Editing a helical minibinder against an archaeal NADPH-dependent FMN reductase

A phenylalanine on a loop, flanked in sequence by an aspartate and a lysine, is the most distinctive residue of this site on an archaeal NADPH-dependent FMN reductase. Nearby runs a helix with acidic residues at one end and a methionine at the other. The binder is a 90-residue miniprotein with two helices. All structures and binding effects described here are computed, and none has been measured.

Target sequence: MAGKITVLIGSPRANGNSAKIAKAIADECQAMGKEVATFHLDKIEGLRGCRACNACKKRGGCIAKDPTLPILESIAGSEGIVLSTPLYFNVESGQLKLVLDRFYGFLSEDFKTFLPGTQKAAVVVSCMTGEESSEDCASHLRQVCSMCGIQPVGTIAVCDPGDEKNTLTPEILERAKDIAHKL

Starting binder sequence: GIEQEIAELRAAIRNFRAAIEEARAAVRRKRAKIRKHRAEVRRHGPGDGSAKMYHQMYLRQLRRNIRQLRWLLRMLRHIIRKLRKALRQQ

Predicted complex (target, then binder):
Amino acid sequence: MAGKITVLIGSPRANGNSAKIAKAIADECQAMGKEVATFHLDKIEGLRGCRACNACKKRGGCIAKDPTLPILESIAGSEGIVLSTPLYFNVESGQLKLVLDRFYGFLSEDFKTFLPGTQKAAVVVSCMTGEESSEDCASHLRQVCSMCGIQPVGTIAVCDPGDEKNTLTPEILERAKDIAHKL
Amino acid sequence: GIEQEIAELRAAIRNFRAAIEEARAAVRRKRAKIRKHRAEVRRHGPGDGSAKMYHQMYLRQLRRNIRQLRWLLRMLRHIIRKLRKALRQQ
């Protein structure tokens, strides 16, 4: 039975390099027959980070009823996720950070995951400058996934000084397809 | 059940160990970059101020980042110690 993939687009630009690479992964997942739920985070009004209420620890997940909650529910119901972001000030976009902070709701007070423990993750990071920072951001995203019990299976971290559409080389597209088959 | 809680605690330990190994890999990459930039500083003589300053700036940034990763590693190891204690109490 085909599974579900949740894709988070942290770029405010639908045509941004990280968004394009994430779309390539999503398109291949869809060609494999998987359901793909794509969230363009900048287009979702009212996204909110964690409010530190800790209700999740007793309820088995975040219960804050806002536009961010359906994204968390989609992640929890997926066999894999794609996290994609441009590099802003050496870290993920603010839009993605709002959702990432809510991953706190996937962990119990004793740091056990409420997630099934079988999920996979792909990480996509792009920048105009700062190759070191793009690799650092990708590493950070993989660490967050690992803590939540989501296994990172592939990363595309690219730095293109021109921030042009030429980041989508045949080589990058092939890597995107390979990652999709690991999700 | 108790068996399920034990399994969940062991899985949490594995999860946080995976995050530790990712952070250790990041430290190794930064140490490799430090070696590269130190070699570049040595290749540029006293008269190559701009190029030398560029690499010295990277060295300072890389060293700061390693300190931050080491603090993260300490926190992750502390969490693992708490999980192991909880596991023993099952």

Every edit is made in the binder. Each mutant is built from the best design so far, called the reference, and compared with it. The starting binder is the first reference.

1. What happens with aspartate in place of Glu5 and asparagine in place of Leu83? Glu5, on the first helix, only grazes the target's Lys112, and Leu83, on the second, brushes the target's Asp110 and Phe111. Predicted binding is weaker, and both edits are dropped. The mutant has no reliable pose from which to read contacts. Both new residues favor helices less than the old ones, and asparagine puts a polar group near an aromatic ring, so either edit could be responsible.

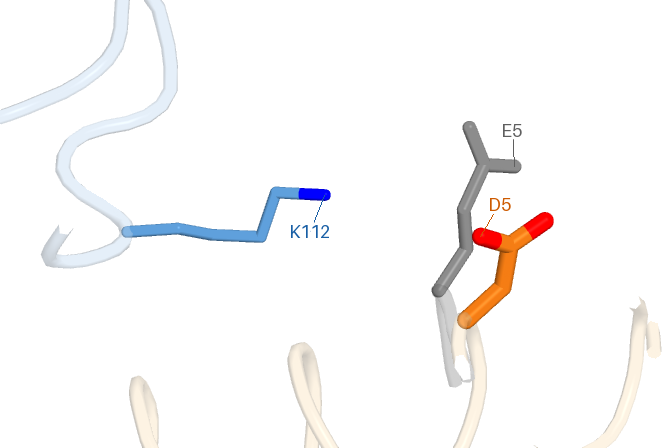
Aspartate in place of Glu5 near the target's Lys112, with the old side chain gray, the new one orange and target residues blue, as in all the close-ups. Only one of the repeated predictions is pictured each time, with dashes for its possible hydrogen bonds; the discussion ignores those that don't recur across predictions.

2. How does the binder fare with leucine in place of Glu5 and lysine in place of Leu9? Both positions face the target's Lys112, which Glu5 touches lightly and Leu9 packs against. The modelled interface deteriorates, so the reference stays. The mutant cannot be placed with confidence. Together the edits remove a negative charge and add a positive one beside a target lysine, which makes repulsion a plausible cause.

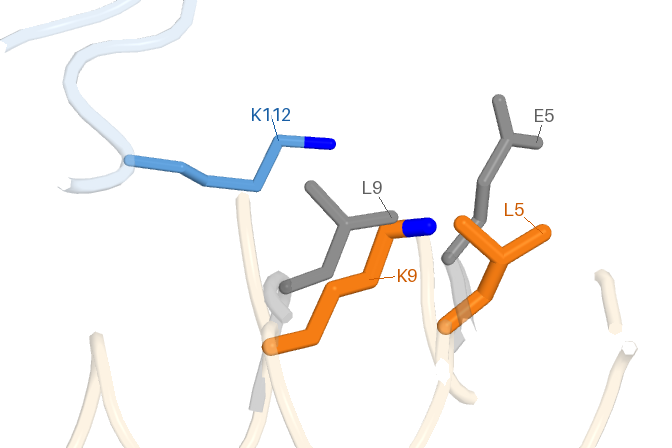
Lysine in place of Leu9 and leucine in place of Glu5, beside the target's Lys112.

3. What follows from arginine in place of Lys33 and glycine in place of Lys52? Lys33, on the first helix, lies against the target's Glu132, while Lys52, on the second, makes no lasting contact. The pair is predicted to stabilize the complex, and this mutant becomes the reference. Arg33 still packs against Glu132. The binder's Arg29 gains packing and a salt bridge with the target's Glu135, while its Lys30 loses a salt bridge to Glu132. The basic side chains may fit the acidic patch better in this arrangement, but the glycine could also contribute.

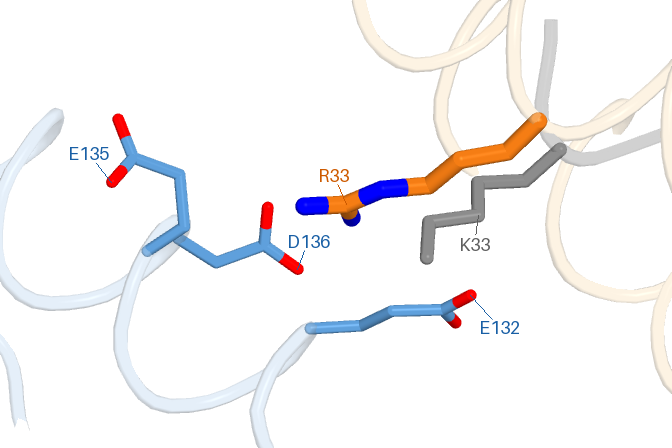
Arginine in place of Lys33, with the target's Glu132, Glu135 and Asp136.

4. What about methionine in place of Asn15 and arginine in place of Lys30? On the first helix, Asn15 rests against the target's Met147, and Lys30 forms a salt bridge with the target's Asp136. Predicted binding is much weaker, and neither edit is kept. No dependable pose emerges. Methionine is longer than asparagine and lacks its polar amide, while arginine keeps the charge of lysine but changes its shape. Either might fit poorly.

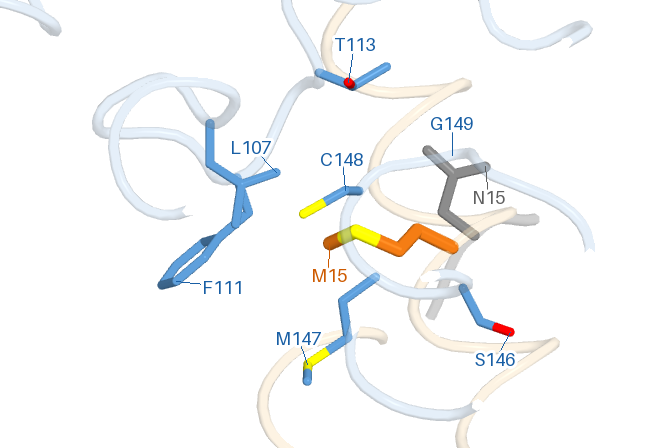
Methionine in place of Asn15, laid onto the earlier design's pose near the target's Phe111, Thr113, Met147 and Gly149.

5. What is the effect of phenylalanine in place of Tyr58 and valine in place of Leu83? Both sit on the second helix, where Tyr58 skims the target's Glu132 and Leu83 skims its Asp110. The modelled interface deteriorates sharply, leaving the reference unchanged. The mutant's placement is uncertain, and such light contacts hardly explain the loss. Phenylalanine lacks a hydroxyl to offer the glutamate, and valine, like the asparagine tried at 83, suits a helix less well than leucine.

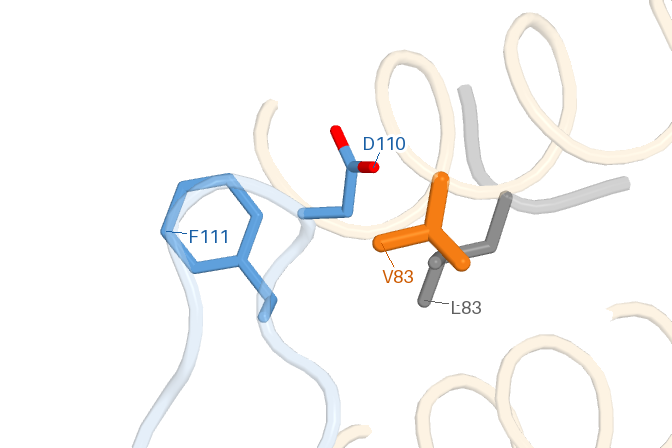
Valine in place of Leu83, near the target's Asp110 and Phe111.

6. Where do lysine in place of Glu5 and asparagine in place of His37 lead? In this reference Glu5 forms a salt bridge with the target's Lys112, and His37, far along the same helix, just reaches the target's Glu132. Predicted binding is about the same, and the edits are not carried forward. Neither new residue holds a steady contact, while the binder's Lys30 regains its salt bridge to Glu132. The Glu5 bridge thus appears dispensable, hinting that the losses in mutants 1 and 2 owe more to the edits at 83 and 9.

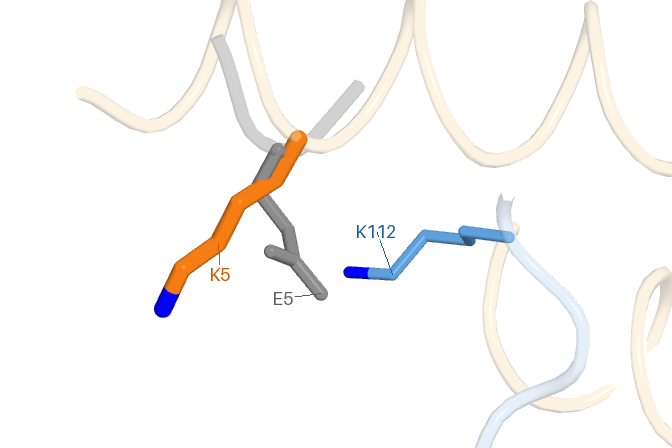
Lysine in place of Glu5, with the target's Lys112.

7. How does the complex respond to glutamate in place of Leu9 and isoleucine in place of Phe16? Leu9 packs against the target's Lys112, and Phe16, two turns along, against the target's Phe111 and Met147. These edits are predicted to destabilize the complex severely and are discarded. There is no trustworthy pose. Isoleucine may be too short to reach both partners of the aromatic ring. Mutants with either charge at 9 have now lost ground, suggesting that leucine's nonpolar contact with the lysine's carbon chain matters, though neither edit was made alone.

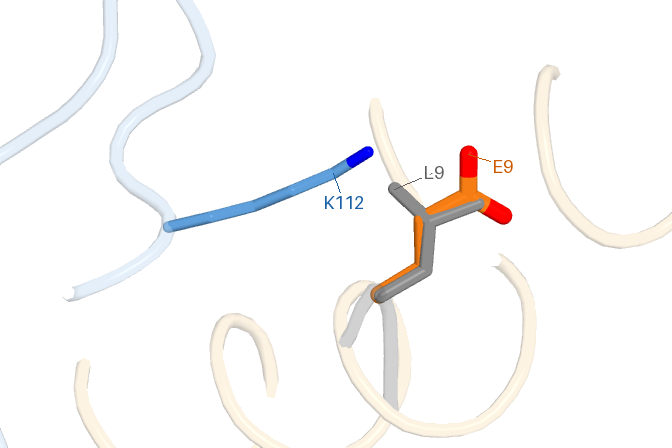
Glutamate in place of Leu9, beside the target's Lys112.

8. What does alanine in place of Arg33 do on its own? Arg33 lies against the target's Glu132 in the acidic patch. The modelled interface deteriorates, and arginine stays. Ala33 makes only glancing contact with Glu132. This single edit suggests that the position benefits from a long, positively charged side chain, since a methyl group offers neither the reach nor the charge.

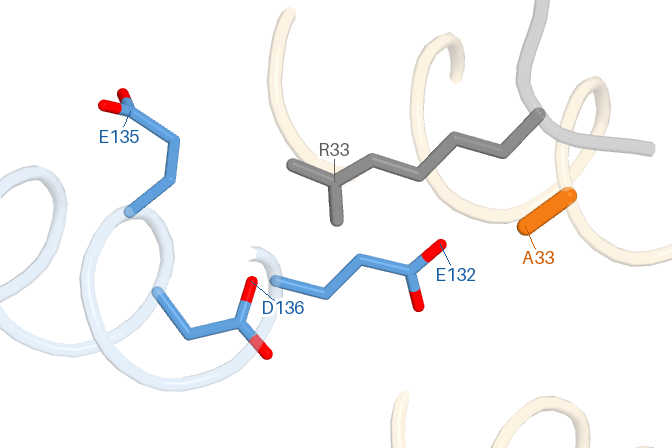
Alanine in place of Arg33, with the target's Glu132, Glu135 and Asp136.

9. What comes of arginine in place of Leu59? This leucine, on the second helix, has no steady contact with the target. Predicted binding is stronger, and the mutant becomes the reference, with Arg59 joining Arg33 and Gly52. The arginine makes no steady contact either, so contacts do not explain the gain. A charged side chain may suit this part of the binder better, or may attract the target's acidic residues from a distance.

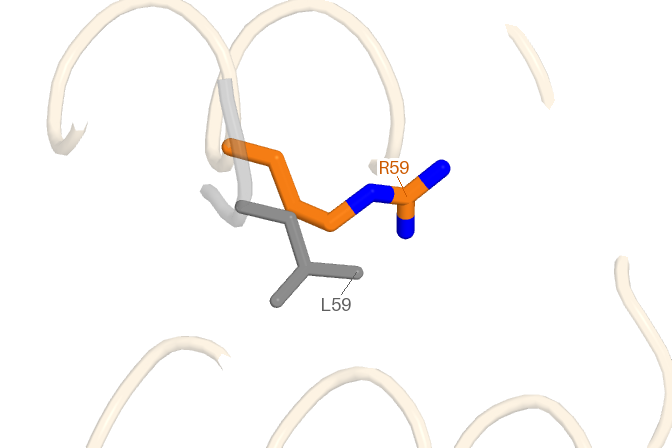
Arginine in place of Leu59, with no target residue close enough to be drawn.

10. How do aspartate in place of Ala18 and lysine in place of Glu22 play out? Both are on the first helix, where Ala18 grazes the target's Ser146. Glu22 hydrogen-bonds to the target's Ser139, forms a salt bridge with its Arg142, and packs against both and its Gln143, despite lying near the like charge of its Glu135. Predicted binding is far weaker, so the reference stands. The mutant finds no convincing pose. Lysine would turn attraction to Arg142 into repulsion, and aspartate at 18 may add a cost of its own.

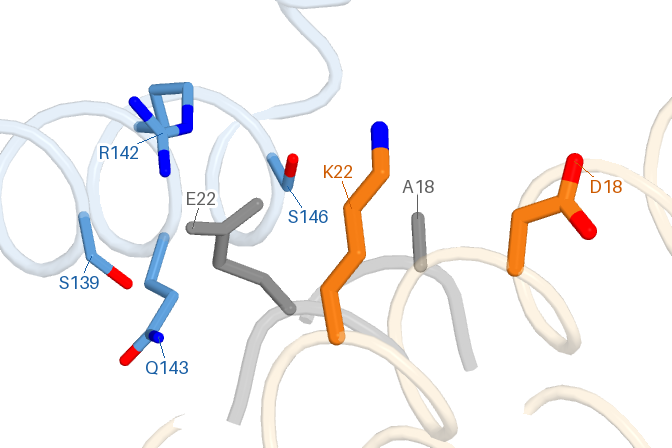
Lysine in place of Glu22 and aspartate in place of Ala18, with the target's Ser139, Arg142, Gln143 and Ser146.

11. What results from alanine in place of Arg14 and arginine in place of Asn15? Arg14 has no lasting target contact, while its neighbor Asn15 packs against the target's Met147 and Gly149. The modelled interface deteriorates greatly, and the pair is set aside. The pose is too uncertain to interpret. As with methionine earlier, a long side chain at 15 may be awkward to accommodate, but the loss of Arg14 could matter too.

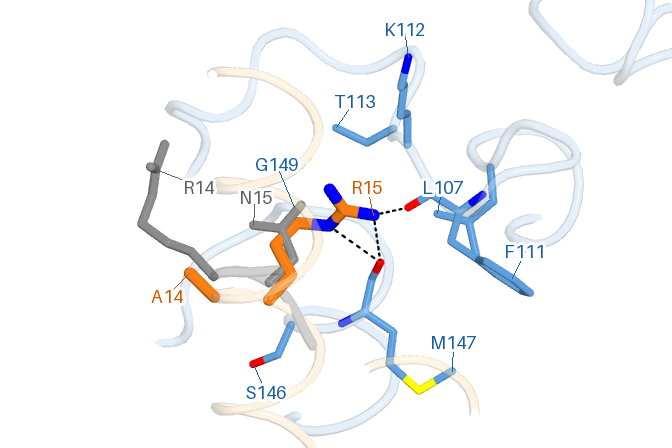
Arginine in place of Asn15 and alanine in place of Arg14, near the target's Phe111, Thr113, Met147 and Gly149.

12. What happens with aspartate in place of Glu22 alone? The glutamate engages the target's Ser139, Arg142 and Gln143, and the edit keeps its charge while removing one methylene group. The change is predicted to destabilize the complex greatly, so Glu22 remains. No reliable pose is found. Negative charge alone is evidently insufficient: the carboxylate probably needs glutamate's reach to meet both the serine and the arginine, and aspartate is also a poorer helix former.

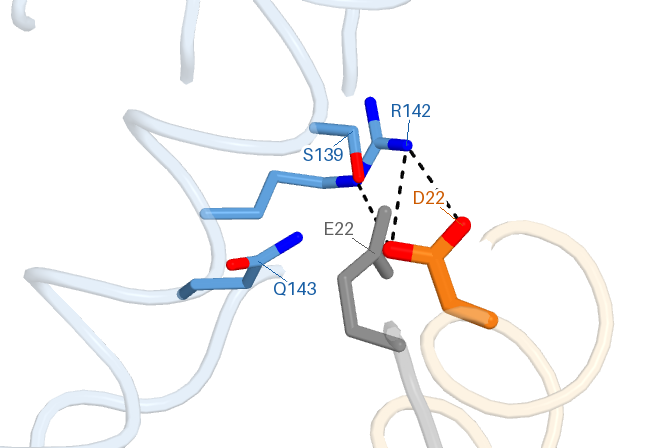
Aspartate in place of Glu22, with the target's Ser139, Arg142 and Gln143.

13. What about arginine in place of Glu22 and tyrosine in place of Leu76? Glu22 holds its hydrogen bond to the target's Ser139 and its salt bridge to the target's Arg142, while Leu76, on the second helix, lightly touches the target's Met147. Predicted binding is much weaker, and both edits are dropped. The mutant cannot be positioned confidently. The bulkier tyrosine may contribute, but the results with lysine, aspartate and arginine all fit a need for both negative charge and adequate length at 22.

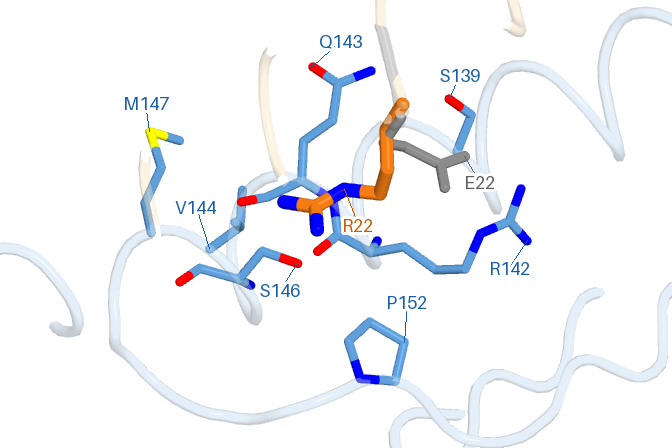
Arginine in place of Glu22, laid onto the earlier design's pose near the target's Ser139, Arg142 and Gln143.

14. What is the effect of isoleucine in place of Val41? This valine, late in the first helix, makes no steady contact with the target. The modelled interface deteriorates markedly, and valine is retained. Ile41 makes no steady contact either, so the contacts leave the result unexplained. The extra carbon might disturb the way the binder's helices fit together.

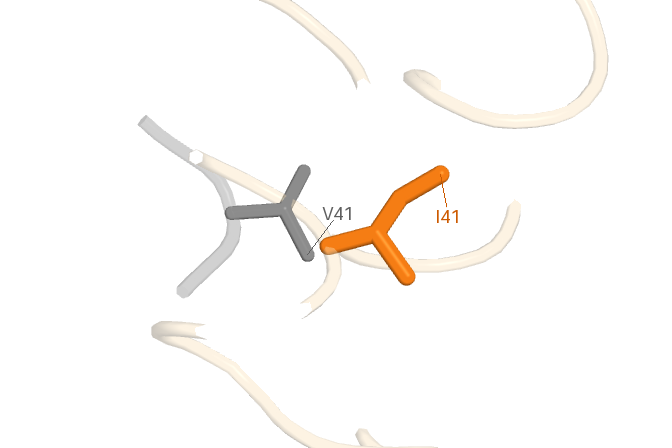
Isoleucine in place of Val41, with the old binder laid onto the new pose and no target residue close enough to be drawn.

15. How does the binder fare with lysine in place of Arg33 and arginine in place of Ile80? Arg33 here forms a salt bridge with the target's Glu132, and Ile80, on the second helix, has no lasting contact. Predicted binding is far stronger, making this mutant the reference. Lys33 packs against Glu132, while Arg80 has no steady partner. Elsewhere, the binder's Ala19 now packs against the target's Gln143, its Lys30 bridges to Glu132, and its Gln61 hydrogen-bonds to the target's Ser133, although its Tyr58 loses a hydrogen bond to Glu132. These scattered changes suggest that the binder settles differently, and neither edit can take the credit alone. Since lysine and arginine at 33 each appear in an improved mutant, either seems acceptable.

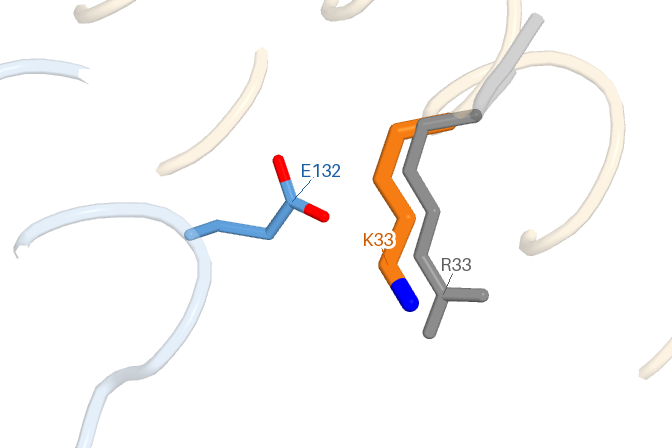
Lysine in place of Arg33, beside the target's Glu132.

16. What follows from arginine in place of Asn15 and glutamine in place of Met57? Asn15 packs against the target's Met147, and Met57, on the second helix, has no steady partner. The modelled interface deteriorates, so the reference is unchanged. Arg15 hydrogen-bonds to the backbone of the target's Phe111 and Met147 and packs against its Thr113 and Gly149. Gln57 brushes the target's Asn90 and Ser133, while the binder's Ala12 loses its packing against the target's Lys112. New hydrogen bonds do not guarantee a gain: making room for arginine may displace the helix, though the edit at 57 could share the blame.

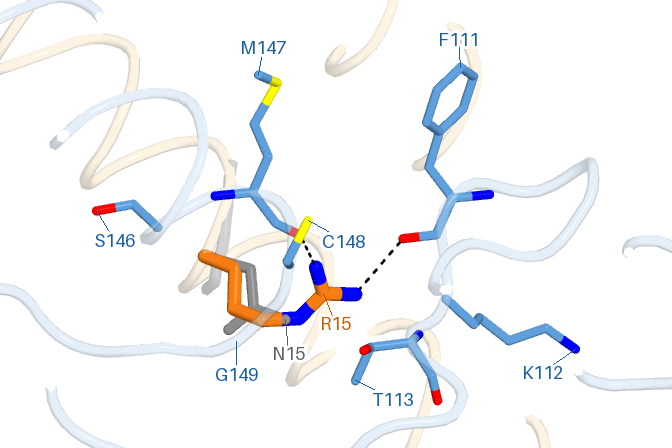
Arginine in place of Asn15, among the target's Phe111, Thr113, Met147 and Gly149.

17. What comes of aspartate in place of Phe16 and asparagine in place of Gln61? Phe16 packs against the target's Phe111 and Met147, and Gln61, on the second helix, hydrogen-bonds to the target's Ser133. The pair is predicted to destabilize the complex severely and is not kept. No credible pose remains. Aspartate would put a charge against a nonpolar patch and, like isoleucine earlier, lacks the broad ring. Asparagine may also be too short to reach the serine.

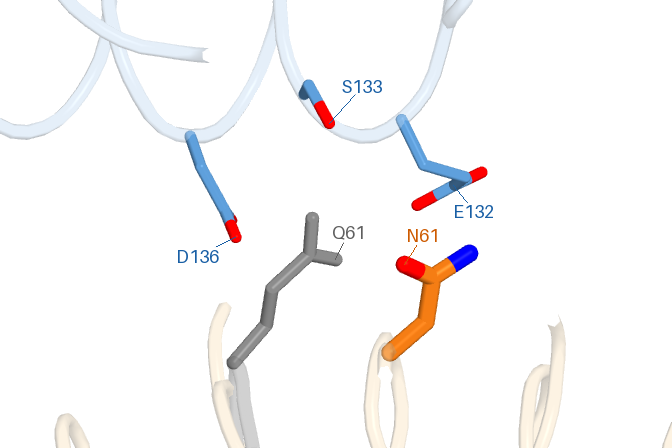
Asparagine in place of Gln61, laid onto the earlier design's pose near the target's Glu132, Ser133 and Asp136.

The best design overall is mutant 15, with a confidently modelled interface and far stronger predicted binding than the starting binder. It has glycine in place of Lys52, arginine in place of Leu59 and arginine in place of Ile80, while position 33 has returned to lysine. None of these three edited positions touches the target steadily, so their effects are presumably indirect.

Final binder sequence: GIEQEIAELRAAIRNFRAAIEEARAAVRRKRAKIRKHRAEVRRHGPGDGSAGMYHQMYRRQLRRNIRQLRWLLRMLRHIRRKLRKALRQQ

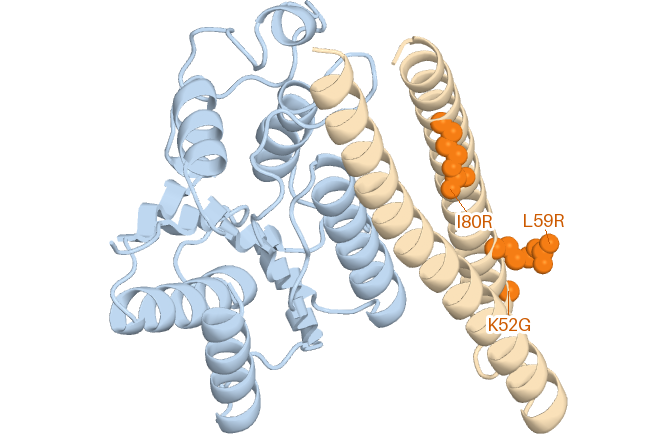
The whole final complex, with the target pale blue, the binder pale orange and the side chains that differ from the start as orange spheres.

What does this target want from a binder? The predictions favor large nonpolar side chains over the target's Phe111 and Met147. The binder's Phe16 and Trp71 touch both, with Leu72, Met75, His78 and Ile79 completing the cover, though of these only Phe16 was edited. Beside this patch they favor a compact asparagine at binder position 15. At the target's Lys112 they favor leucine at binder position 9, accompanied by Glu8 and Ala12, while Glu5 appears optional.

Along the target's helix, the clearest predicted preference is for glutamate at binder position 22, reaching the target's Ser139 and Arg142. The target's acidic Glu132, Glu135 and Asp136 are matched by long basic side chains at binder positions 29, 30 and 33. The binder's Gln61 and Gln68 add hydrogen bonds to the target's Ser133 and Gln143, and its Lys82 pairs with the target's Asp110.

The predictions argue against aspartate at binder position 22, alanine at 33 and isoleucine at 41, each tested alone. On the less certain evidence of paired edits, they also disfavor a positive charge at 22, either charge at 9, long side chains at 15, loss of the ring at 16, and asparagine or valine at 83.